# Side-chain swaps in a minibinder against a Burkholderiales putative acyl-CoA thioester hydrolase

The binder covered a patch of strands, adjoining loops and a short helical stretch on a putative acyl-CoA thioester hydrolase from Burkholderiales. Hydrophobic side chains shared this surface with acidic residues, glutamines and arginines. All structures and binding effects described here were computed, not measured.

Target sequence: MTNHDTALELTDIVFPEHANHYGTLFGGNALLLMSKAAFLAARTFAGSDVVMARCGDARFLAPVPVGSVLRLRAWVSRVGRSSLTVRVDGTAQQPGREPRPVLESLFEMVAVDGKGRPARIPGADTHRASDENTESNAKEPA

Starting binder sequence: SKSLEELYEELEELFEEYVERKNKKREENGEPPYDERDVEVARDIIKNRFKEIESLEEAEEWVELLKKLKQ

The starting binder had 71 residues and three helices. Each mutant was made from, and compared with, the best design so far, called the baseline.

## Y34L and L69F

Together, Y34L and L69F were predicted to destabilize the complex. The binder's loop residue Y34 had rested against target F15, E17 and H18, and L69 in helix 3 against target T11, D12 and I13. The mutant could not be placed reliably, so its contacts were unknown. Neither swap was kept.

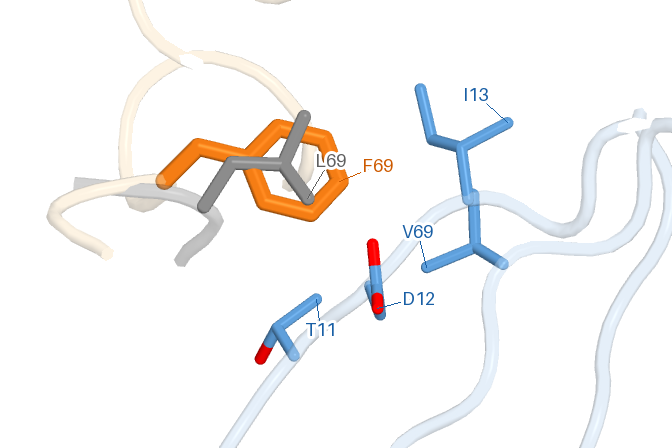
L69F near target T11, D12 and I13, with the old side chain gray, the new one orange and target residues blue. Only one of the repeated predictions is pictured each time, with dashes for its possible hydrogen bonds; the description keeps to bonds found in a majority of the models.

## V19L and I45W

The mutant carrying V19L and I45W was predicted to destabilize the complex and was dropped. V19 in binder helix 1 had touched target F15, and I45 in helix 2 had met target V66. Both swaps added bulk, so crowding was plausible, but there was no dependable model to show it.

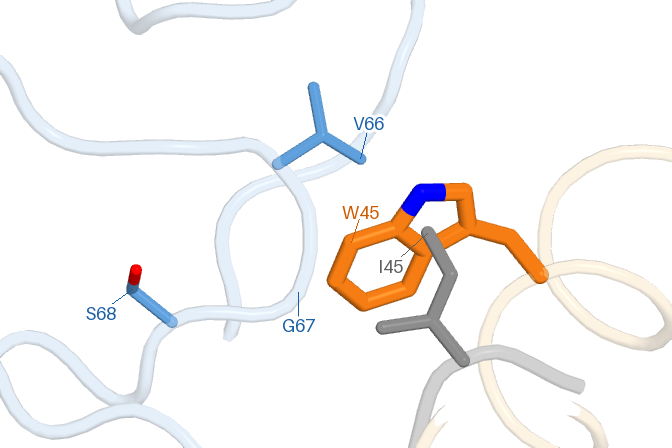
I45W beside target V66, G67 and S68.

## Y18F and L69F

Pairing Y18F with L69F destabilized the predicted complex, and the baseline stayed. Y18 in binder helix 1 had lain across target D12, I13 and F15, hydrogen bonding to D12 and the I13 backbone. Phenylalanine lacked the hydroxyl for those bonds, although the binding geometry was uncertain and the larger residue at binder position 69 may also have contributed.

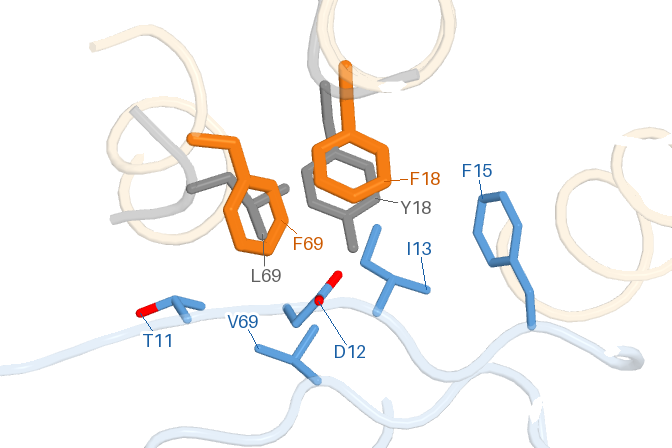
Y18F and L69F with target T11, D12, I13 and F15.

## K68H

K68H was predicted to leave stability about unchanged and was not adopted. K68 in binder helix 3 had contacted target T11 and the similarly charged R71. Histidine only grazed T11, and binder L65 also lost touch with target R71. Reduced repulsion may have offset the lost packing.

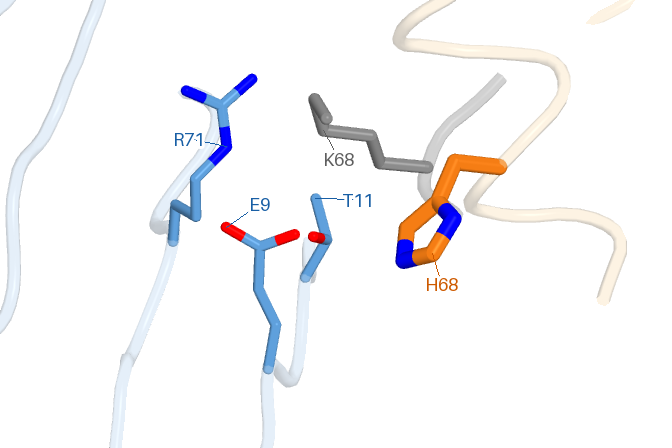
K68H near target E9, T11 and R71.

## R49L and K68T

Predicted stability fell with R49L and K68T, so both were discarded. R49 in binder helix 2 had leaned on target Q94 and P95, close to target R97. Each swap removed a positive charge near a target arginine, which might have been expected to help. With no trustworthy placement of the mutant, the loss went unexplained.

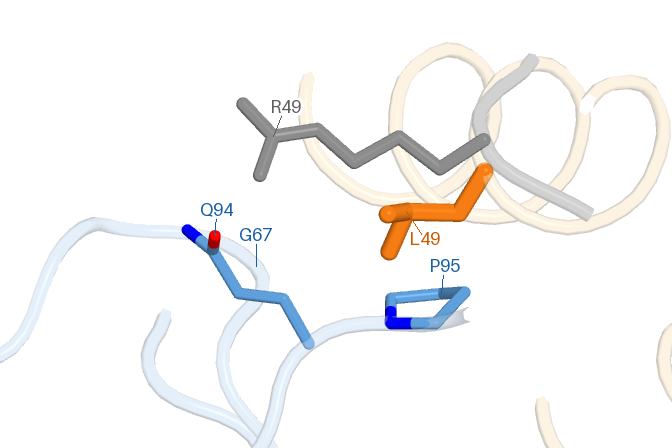
R49L laid onto the earlier design's pose, with target G67, Q94 and P95.

## Y34L and D38P

Y34L with D38P was predicted to destabilize the complex greatly and was rejected. D38 in binder helix 2 had touched target P16 and hydrogen bonded to the backbone of target E17. Proline may have distorted the helix while leucine removed an aromatic ring from the same patch, but the mutant's position on the target was unresolved.

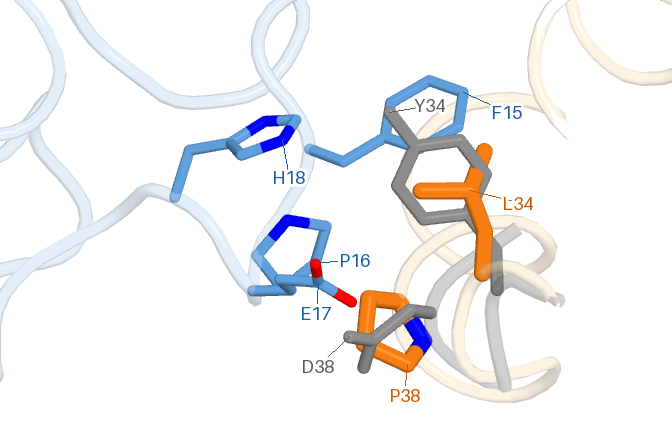
Y34L and D38P laid onto the earlier design's pose, with target F15, P16, E17 and H18.

## Y18N

On its own, Y18N was predicted to destabilize the complex, so tyrosine remained. No clear binding mode emerged. Asparagine could still form hydrogen bonds, but was probably too short to reproduce those to target D12 and I13, and it had no ring to lay against target F15.

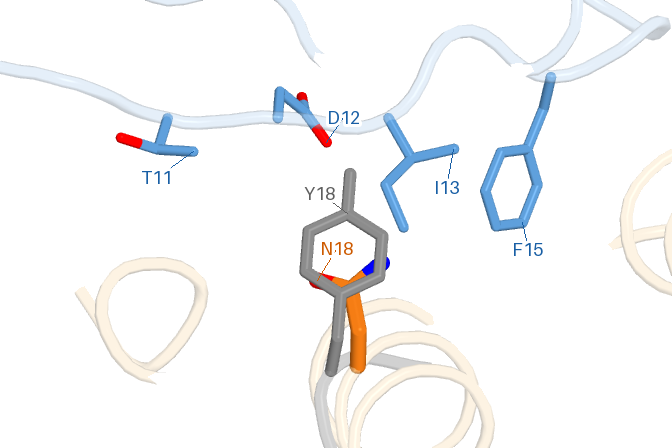
Y18N with target T11, D12, I13 and F15.

## I45F and L65D

A large destabilization was predicted for I45F plus L65D, and neither was retained. L65 in binder helix 3 had nestled against target V69, R71 and Q93. Burying a carboxylate beside the valine could have cost more than attraction to the arginine repaid. The modelled arrangement was unreliable, however, and the new ring near target V66 could also have been responsible.

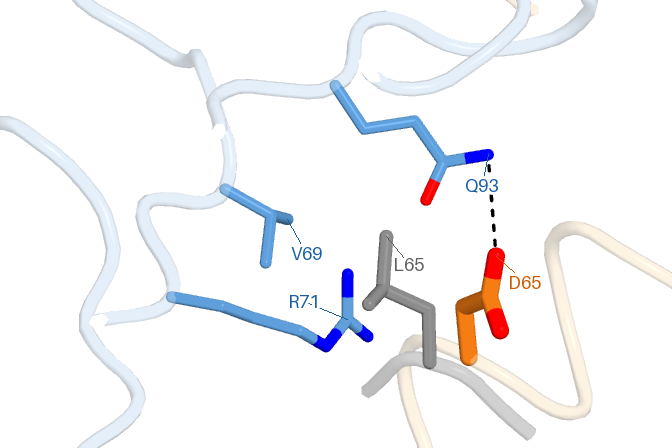
L65D beside target V69, R71 and Q93.

## A42V and L66M

A42V and L66M were predicted to stabilize the complex greatly, and this mutant became the baseline. In binder helix 2, valine met target F15 as alanine had. In helix 3, leucine had only brushed target V69, and methionine brushed both V69 and I13. Binder I46 lost its contact with target G67.

Fuller hydrophobic packing was a reasonable inference, but the contact changes were modest for so large a gain, and neither swap was tested alone.

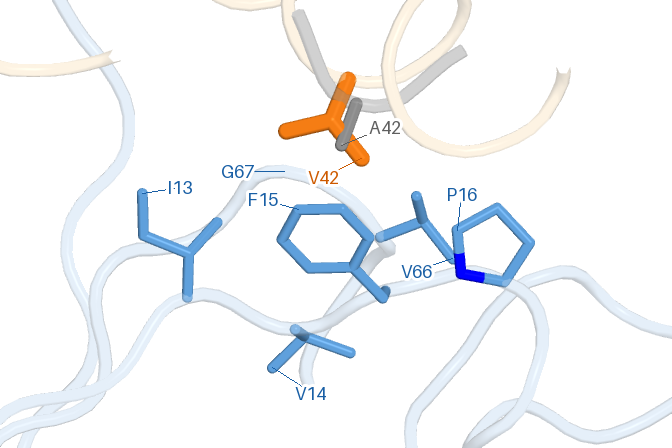
A42V among target I13, F15, P16 and V66.

## D38N

D38N destabilized the modelled complex relative to the new baseline and was set aside. Asparagine preserved the binder's contact with target P16 and removed a negative charge near target E17, while binder E52 gained a salt bridge to target R97. These apparently favorable changes did not explain the result.

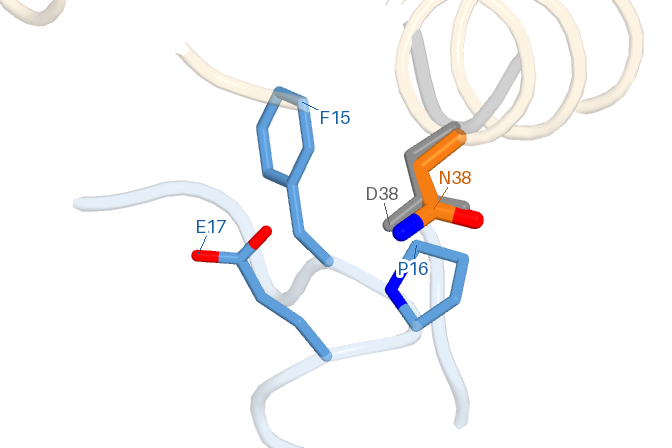
D38N next to target F15, P16 and E17.

## I46V and I53N

Swapping in I46V and I53N made little difference to predicted stability, and the baseline held. I46 in binder helix 2 had pressed against target I13, whereas valine only skimmed target G67 and P95. In the binder's loop, asparagine gave up the contacts of I53 with target P95 and G96. This packing appeared dispensable, at least in combination.

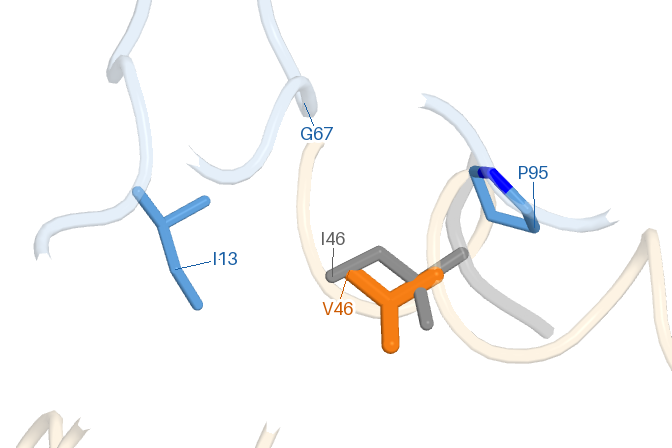
I46V with target I13, G67 and P95.

## R49E

R49E was predicted neither to stabilize nor to destabilize the complex appreciably, and was not carried forward. Glutamate stayed against target P95, hydrogen bonded to target Q94 and ended the like-charge pairing with target R97. Binder M66 also settled against target I13. The cost of taking a carboxylate partly out of water may have cancelled these gains.

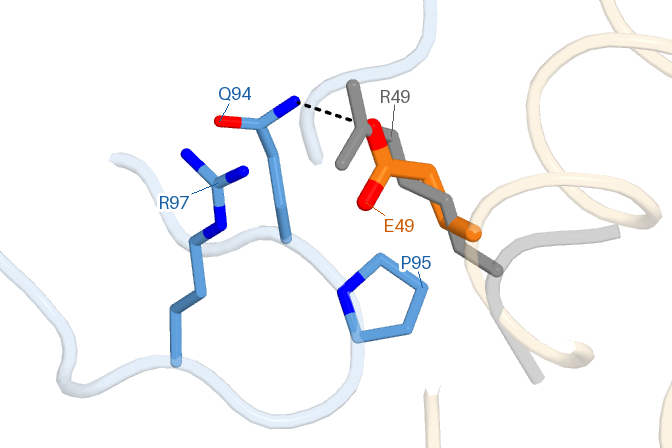
R49E near target Q94, P95 and R97.

## D38I and I46V

Combining D38I with I46V was predicted to destabilize the complex severely, leaving the baseline in place. Isoleucine still touched target P16, but valine scarcely reached target I13. Binder I45, L65 and K68 lost contact with target V66, Q93 and T11, respectively, although binder Y34, F50 and E52 gained interactions with target E17, P95 and R97.

Because I46V had been tolerated alongside I53N, suspicion fell on D38I. As with the other swaps there, losing an aspartate suited to the start of a helix might have mattered.

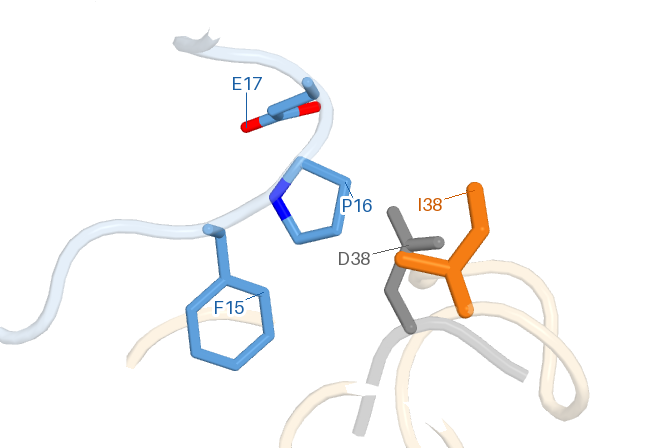
D38I beside target F15, P16 and E17.

## I53S

Predicted stability was essentially the same with I53S, which was not kept. Serine, like asparagine before it, made no lasting contact where the binder's isoleucine had met target P95 and G96. This suggested that the loop position contributed little.

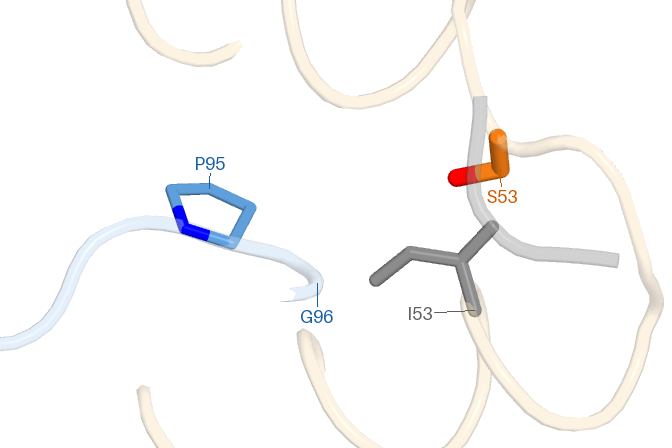
I53S with target P95 and G96.

## R49V and L65M

The R49V and L65M mutant was predicted to destabilize the complex and went no further. Valine retained target P95 but lost Q94, and methionine retained target V69 and Q93 but lost R71. Binder K68 parted from target T11 and R71, while binder M66 gained target I13. Thinner packing overall may have outweighed the relief of charge repulsion.

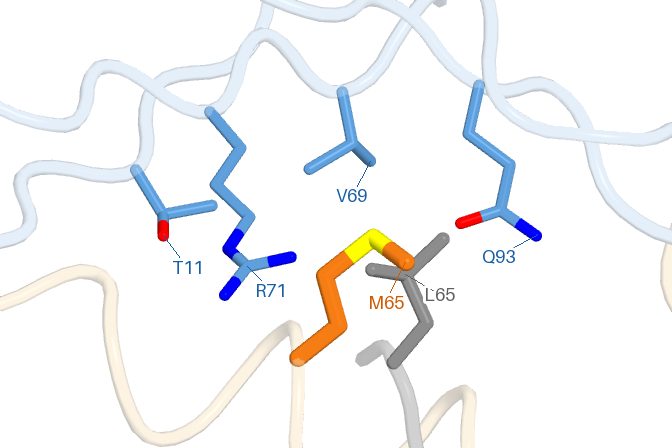
L65M among target T11, V69, R71 and Q93.

## W62Y

W62Y was predicted to stabilize the complex and joined the baseline. In binder helix 3, tyrosine lay against target V69, Q94 and P95, just as tryptophan had. A smaller ring with a hydroxyl may have suited this partly polar site, though the unchanged contacts did not establish why.

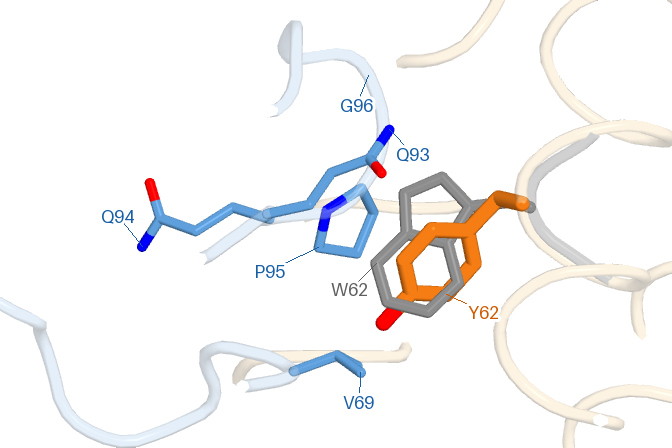
W62Y with target V69, Q93, Q94 and P95.

## The design with A42V, W62Y and L66M

The best design overall carried A42V, W62Y and L66M. Its interface was modelled with confidence, and its complex was predicted to be far more stable than the starting one.

Final binder sequence: SKSLEELYEELEELFEEYVERKNKKREENGEPPYDERDVEVVRDIIKNRFKEIESLEEAEEYVELMKKLKQ

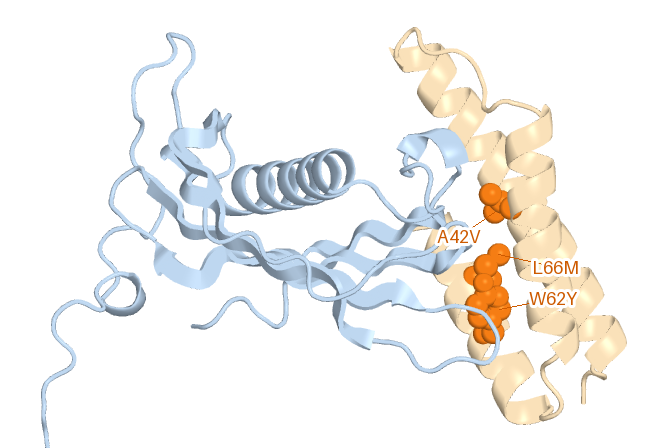
The whole final complex, with the target pale blue, the binder pale orange and the A42V, W62Y and L66M side chains as orange spheres.

## What the predictions favored

The predictions favored hydrophobic cover over target I13, F15 and P16, supplied by binder F15, Y18, Y34, V42, I46 and L69. Tyrosine suited binder position 18, where it combined ring packing with hydrogen bonds. Binder K22 and R26, never varied, formed salt bridges with target D12 and E17. Around target V69, the preferred binder residues were tyrosine at 62 and leucine at 65, while valine at 42 and methionine at 66 were favored as a pair.

Aspartate remained the best residue tried at binder position 38 despite its acidic neighbor, and removing like charges at 49 or 68 brought no predicted gain. Position 53 tolerated small polar residues. The clearest changes to avoid were Y18N and D38N. On evidence from paired swaps only, the predictions also cautioned against aromatics at binder positions 45 and 69, leucine at 34, aliphatic residues at 49 and aspartate at 65.